Client: The target is the toxin Doc from Bacillota.

Target sequence: MKRLTRHQVLRLHTMLINETGGCYGLRDEGLLDSALNAPFQSFDGEDLYQTVPAKAARLGFSLINNHAFIDGNKRIGILVMLTFLEMNGFTPDCTDDELIQLGLQLAAGQMDDRQLLDWIIDHV

Starting minibinder: VKKKKKKKKKKKKIRAKIKKLLKEMLLESSDNKGGDDDDDILEFIEIIAKYFVRLLIIFSKIGNVKN

A model of the two together, with the target as the first chain:
């Protein structure tokens, strides 16, 4: 299964801030590591998130809501999630307005990772 | 026709810039001088650049719309 490394995510975040503005900086390294590792957690030898869409939903949700970065958590979360989906054979199809509302709902706590999974399934 | 062609040309320029930046960041950190990694990295770079550029355009729209 293909995924972005921690180092690649950090570099992408810096690029996003460079191009779109905001404050640089990783506020909490542990919160980033938690977000990147959560989709691949297992319990009793069985993955908690068993499909690519389920892993992507957890990845995007955790990146946005763990607030590991000072700024750009929504931006990096959406970028990483969409990239992960397509790297693993799922191409999301949605309008720019739908994607904007998705990011806003996630950041506002109006959507959990299960609801994000439903959204992904409806758009791939 | 002229507006559509200009917008398409601008999007291609931004995407090429982003791909160049991604290559600089990802290839330098890979510690790799082999050709095989270039193929894998290139595939990822295309995907990353596609969504990066999409977010740049979206964020530009948000910046123009007050709240």

Consultant: All structures and binding effects discussed here are computed predictions, not measurements.

Client: What does I47S/Y51N/F52I/K61A do to the starting binder?

Consultant: Predicted binding is greatly reduced. These changes in the binder's second helix shrink I47 and Y51, which lie against target T83 and E86, and F52, which covers target M15, L16 and L79. K61A removes a salt bridge to target D96. Lost packing is a plausible cause, but the mutant cannot be placed reliably. The starting design remains the template, the one each mutant is built on.

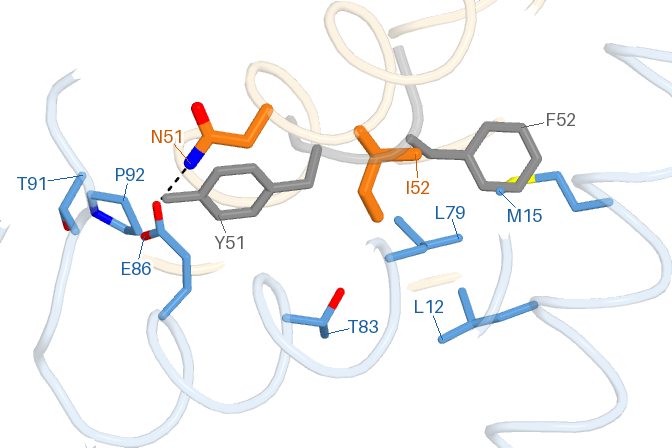
Binder changes F52I and Y51N, with old side chains gray and new ones orange, near target M15, L79, T83 and E86 in blue. These views use one predicted model apiece and draw its polar contacts as dashes; the discussion ignores those that don't recur across predictions.

Client: What about I18L/I48Y/L56R/F59L?

Consultant: It comes out far behind in the prediction. In the template, I48 rests on target L12, L56 on target E19, and F59 on target T20 and R75, while I18 in the first helix only grazes the surface. With no dependable arrangement for the mutant, the harmful change cannot be identified.

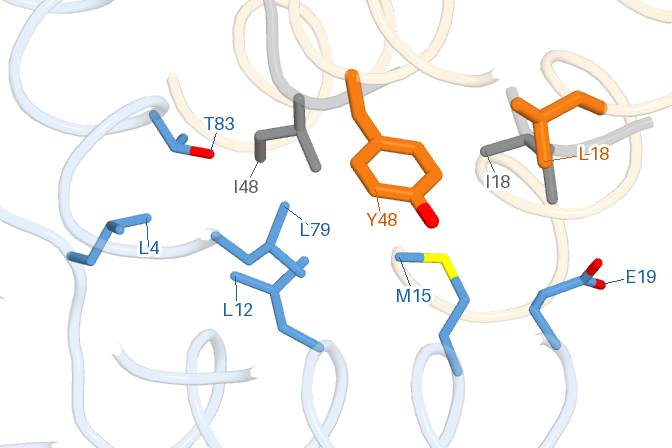
Binder changes I48Y and I18L beside target L4, L12, M15 and E19.

Client: And L21F/E43F/E46R/F52L?

Consultant: Predicted binding is improved, and this becomes the template. Binder L21 hardly reaches the target, whereas F21 lies against target R11 and M15. F43 finds target M87, where the glutamate had no steady partner; R46 still has none. The smaller L52 keeps target L16 and L79 but gives up M15 and E19. Elsewhere, binder M25 moves from target M15 toward Q8 and L12, and binder E28 gains a hydrogen bond to target H7. The new rings may bury more nonpolar surface, though no change is isolated.

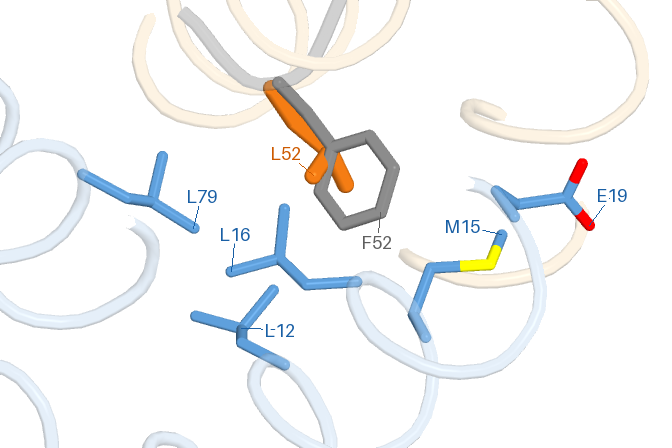
Binder change F52L among target L12, M15, L16, E19 and L79.

Client: How does E28R/F43I/Y51F/I58E fare?

Consultant: It is predicted to be severely damaging, with no trustworthy bound structure. E28R reverses a charge paired with target R11, and I58E puts an acid where isoleucine meets target D96 and I100, so both could cause repulsion. Y51F removes the hydroxyl available for hydrogen bonding to target E86, and F43I takes away the ring on target M87.

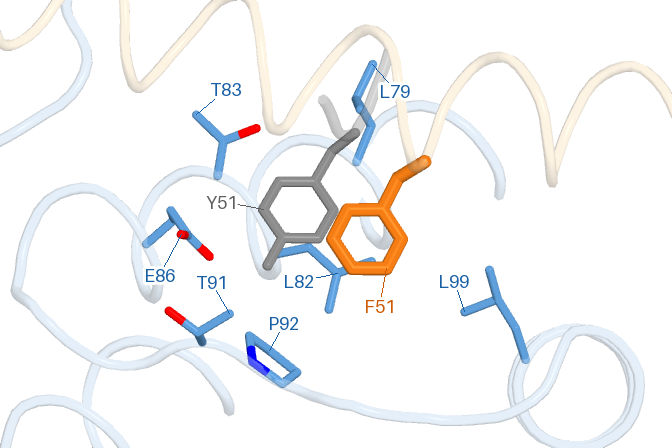
Binder change Y51F near target L82, T83, E86 and P92.

Client: What happens with F44R/I48L/L56I/S60K?

Consultant: The modelled interaction gets stronger, so all four changes, each in the second helix, enter the template. R44 trades phenylalanine's contacts with target K2 and M87 for a hydrogen bond to the backbone of target R3. L48 keeps target L4 and L12 and adds T83, while I56 stays on target E19 and exchanges L16 for T20. K60 forms a salt bridge with target E19, which serine scarcely reached, and binder D40 pairs with target K2. Better charge matching around the nonpolar core may explain the gain, but the credit belongs to the set.

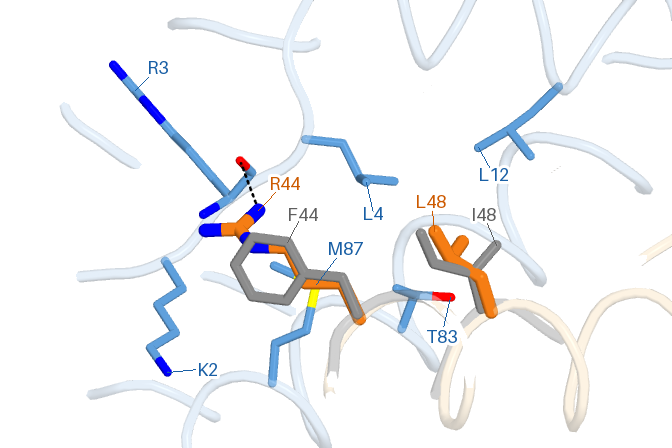
Binder changes I48L and F44R near target K2, R3, L4, L12 and T83.

Client: What about D40E/I47Y/F59W/K60R?

Consultant: Predicted binding is reduced. W59 adds target L16 and I78 to its contacts, and R60 keeps the salt bridge to target E19. However, E40 loses target K2, Y47 gives up most of isoleucine's hold on target T83, E86 and M87, and the binder shifts. Local gains from larger side chains apparently fail to offset those losses.

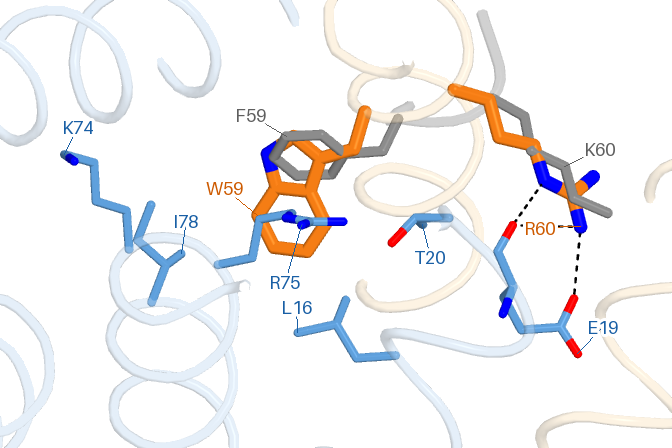
Binder changes F59W and K60R beside target L16, E19, T20, R75 and I78.

Client: And F43L/R44K/R54E/K60Y?

Consultant: This is predicted to destabilize the complex greatly. Template R54 bonds to the backbone of target C94 and pairs with target D96; E54 instead sets a negative charge beside that aspartate. Y60 replaces the salt bridge to target E19 with a backbone hydrogen bond. L43 moves from target M87 to K2, while K44 retains the bond to target R3. The lost charge pairs seem the likeliest cause.

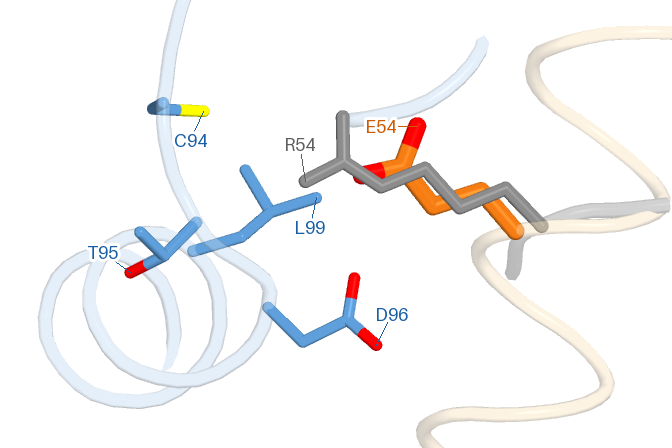
Binder change R54E near target C94, T95, D96 and L99.

Client: How does Y51K/I58T/F59W/I62G compare?

Consultant: It comes out behind in the prediction. K51 keeps target L82 and bonds to the backbone of target P92, but loses tyrosine's contacts with T83 and E86. T58 hydrogen bonds to target D96, W59 spreads over more surface, and G62 loses a faint touch on target I100. The binder shifts, and its E28, D40 and F43 each lose an interaction, which may outweigh the new bonds.

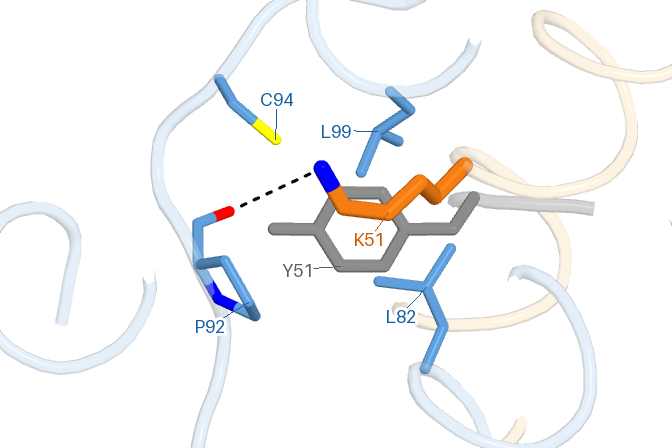
Binder change Y51K near target L82, P92, C94 and L99, with the old binder laid onto the new pose.

Client: What does I18F/D40Y/L48M/N64E do?

Consultant: The modelled interaction gets much weaker, and the mutant's placement is uncertain. D40Y removes the acid paired with target K2. Binder I18 sits on target M15, and L48 against target L4, L12 and T83, so their replacements may fit poorly. N64, in the binder's tail, only brushes target T20.

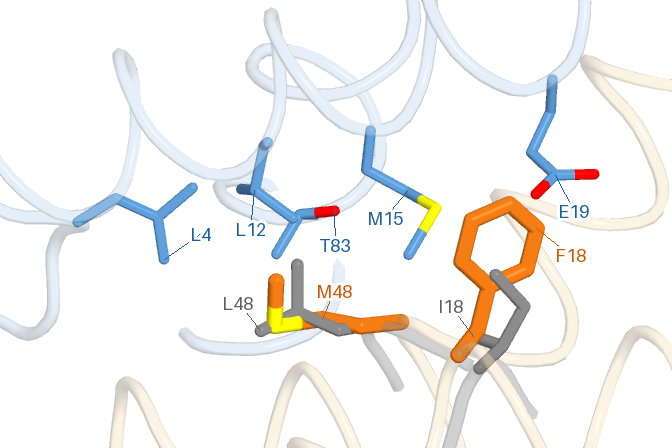
Binder changes L48M and I18F near target L4, L12, M15 and T83, with the mutant laid onto the template's pose.

Client: And M25I/R44A/K50E/L52F?

Consultant: Predicted binding is sharply reduced. E50 loses lysine's salt bridge to target E86, and A44 loses the bond to target R3. I25 stays near target Q8, R11 and L12, and F52 touches the same residues as leucine. The lost polar links are plausible culprits, although binder I18 and F43 also lose their packing.

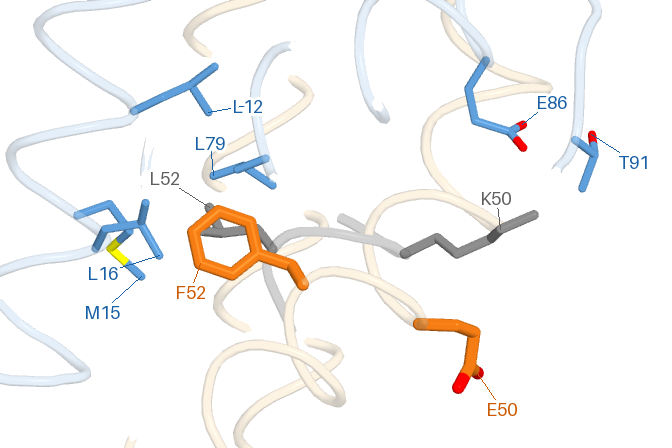
Binder changes L52F and K50E near target M15, L16, L79 and E86.

Client: What about K17R/L48Y/L52M/I62M?

Consultant: It is predicted to be tolerated, with binding essentially unchanged, so the template stays. R17 preserves the salt bridge to target E19. Y48 adds target M87 and a hydrogen bond to Q8, M52 adds target L12, and M62 settles on target I100. Meanwhile, binder F21 loses target L12 and binder S29 its bond to target Q8, perhaps cancelling those gains. Tyrosine at 48, also present in an earlier damaging mutant, can evidently fit in this setting.

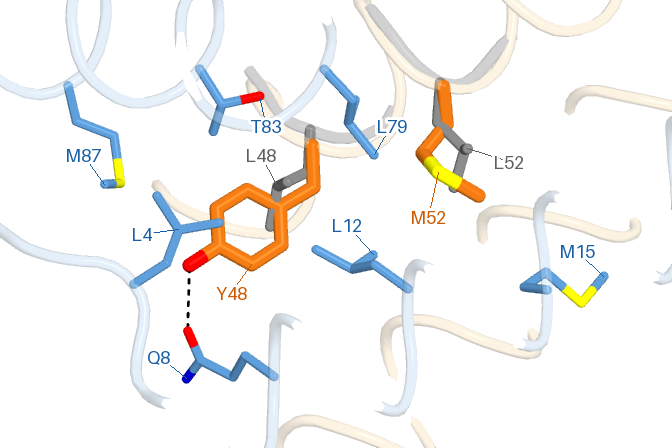
Binder changes L48Y and L52M among target L4, Q8, L12, M15, L79 and M87.

Client: How does M25W/L26A/K50E/L52M fare?

Consultant: It falls far behind in the prediction. W25 reaches target L4 and T83 but leaves R11, and A26 drops a marginal contact with target Q8. The binder shifts, M52 retains only target L79, and E50 again lacks the bridge to target E86. Since M52 appears in a tolerated mutant, the bulky tryptophan or the reversed charge seems more suspect.

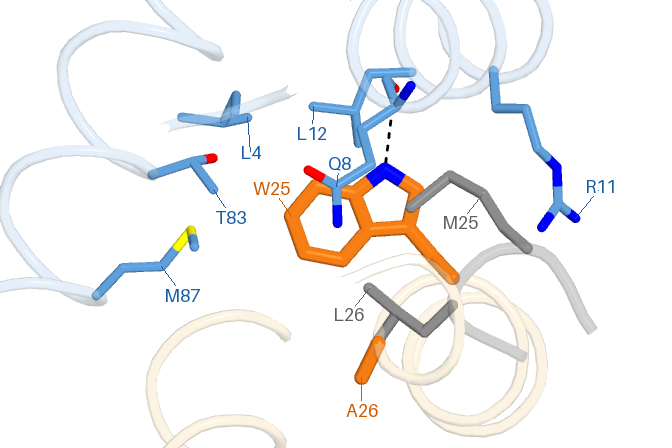
Binder changes M25W and L26A near target L4, Q8, R11, L12 and T83.

Client: What happens with K17N/L26H/R54T/N64Q?

Consultant: It is predicted to be very damaging, and no convincing complex emerges. Binder L26 and N64 have little contact to lose, but K17 and R54 pair with target E19 and D96, respectively. Short neutral replacements cannot keep those salt bridges, which probably matters more.

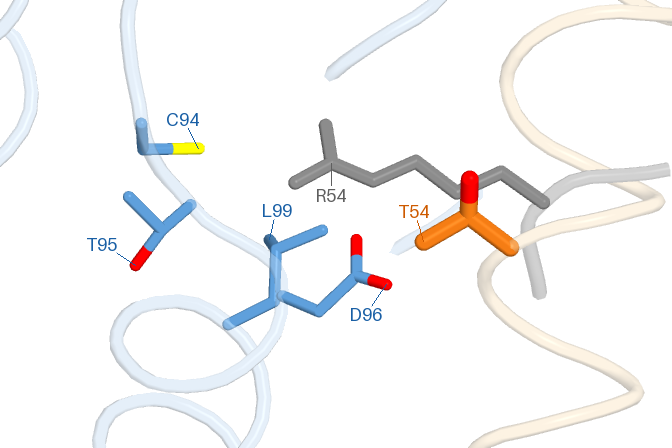
Binder change R54T beside target C94, T95, D96 and L99.

Client: And S29A/L52D/F59H/N67Y?

Consultant: The modelled interaction gets far weaker, leaving the new contacts unknown. L52D puts a charge where leucine meets the nonpolar target M15, L16 and L79, likely a costly burial. S29A removes a hydroxyl beside target Q8, and F59H offers target T20 and R75 a smaller, more polar ring. Binder N67 bonds to target K74 backbone to backbone, so its side chain's role is unclear.

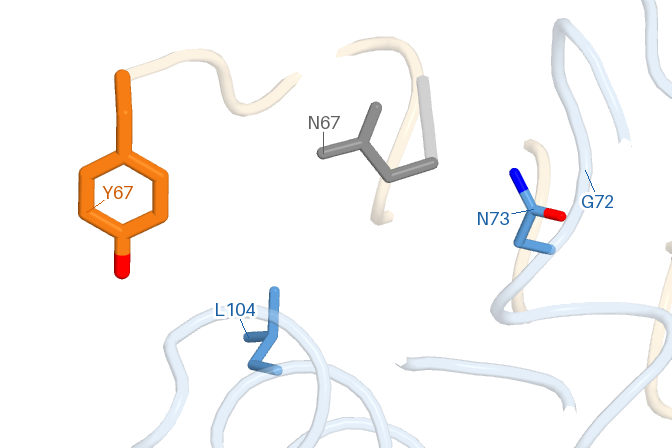
Binder change N67Y near target G72, N73 and L104, with the mutant laid onto the template's pose.

Client: What does F21R/Y51S/R54L/K66L do?

Consultant: It is predicted to destabilize the complex severely, and its bound position is unresolved. F21R puts a positive charge where the ring lay on target R11, L12 and M15. Y51S removes the ring on target L82, T83 and E86, and R54L the charge facing target D96. Any of these could hurt, whereas K66 in the binder's tail only skims target D71.

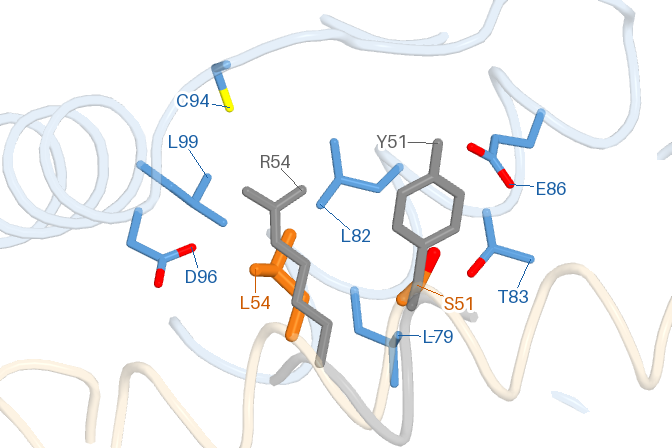
Binder changes Y51S and R54L near target L82, T83, E86, C94 and D96.

Client: How about F43Y/R46D/Y51N/F59L?

Consultant: Predicted binding is heavily reduced. Y43 loses target M87, D46 loses a slight contact with target E86, and N51 abandons tyrosine's partners, merely grazing target T91. L59 keeps target R75 but not T20. The binder shifts, possibly because its second helix loses support in several places at once.

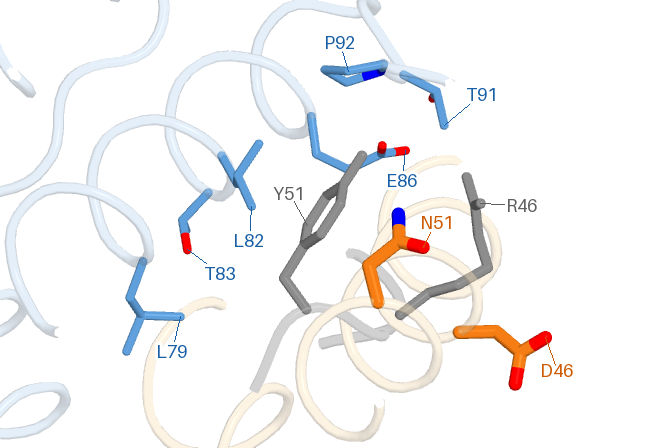
Binder changes Y51N and R46D near target L82, T83, E86 and T91.

Client: And F21D/F43Y/R44Y/L55Y?

Consultant: It comes out far behind in the prediction. D21 keeps target M15 but loses R11 and L12, and sits near the like-charged target E19. Y55 exchanges target L79 for R75 while keeping I78. Y43 leaves target M87 for the backbone of E86, and Y44 swaps the bond to target R3 for contacts with K2 and M87. Repulsion and poorer core packing could both contribute.

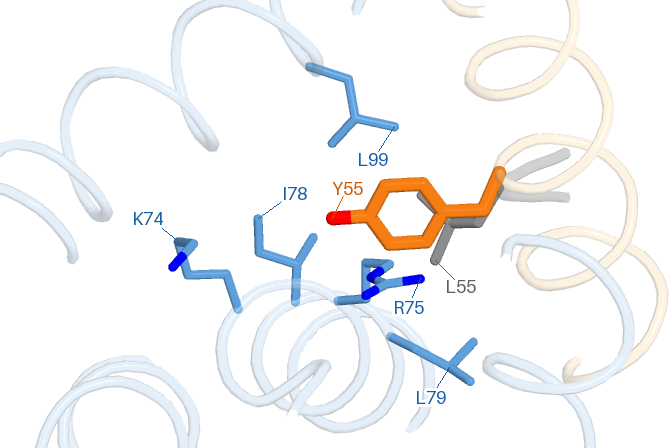
Binder change L55Y among target K74, R75, I78, L79 and L99.

Client: Which design is best overall?

Consultant: The template carrying L21F/E43F/E46R/F52L and F44R/I48L/L56I/S60K, whose predicted binding is greatly improved over the start.

Its sequence: VKKKKKKKKKKKKIRAKIKKFLKEMLLESSDNKGGDDDDDILFRIRILAKYLVRLIIIFKKIGNVKN

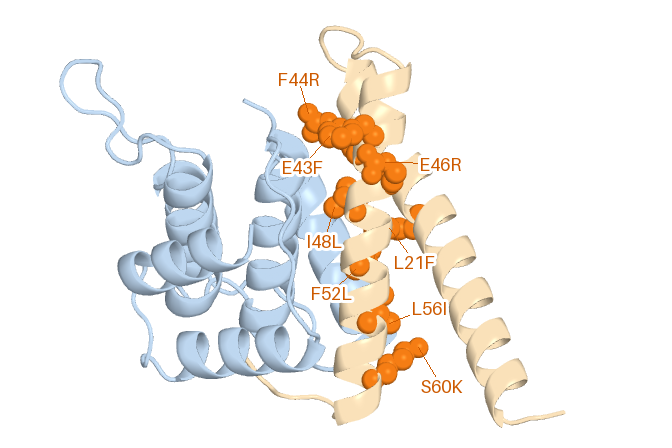
The whole final complex, with the target pale blue, the binder pale orange and side chains that differ from the start as orange spheres.

Client: What does this target want from a binder?

Consultant: The predictions favor two helices with a nonpolar core flanked by matched charges, although grouped changes make each preference an inference. Binder F21, M25, L48, L52 and L55 cover the patch around target L12, M15, L16 and L79, while binder F43 and I47 cover target M87. Positions 48 and 52 allow some variation, accepting tyrosine and methionine together. Binder Y51, combining a ring with a hydrogen bond to target E86, and F59, against target T20 and R75, look worth keeping: every mutant replacing either falls behind.

Around that core, the predictions favor positive binder residues at 17 and 60 for target E19, at 50 for target E86 and at 54 for target D96. Acids at binder 28 and 40 suit target R11 and K2, and a hydrogen bond donor at 44 suits the backbone of target R3. The predictions disfavor reversing those charges, putting charged residues at binder 21 or 52, and adding bulk that gains local contacts while displacing the rest of the binder.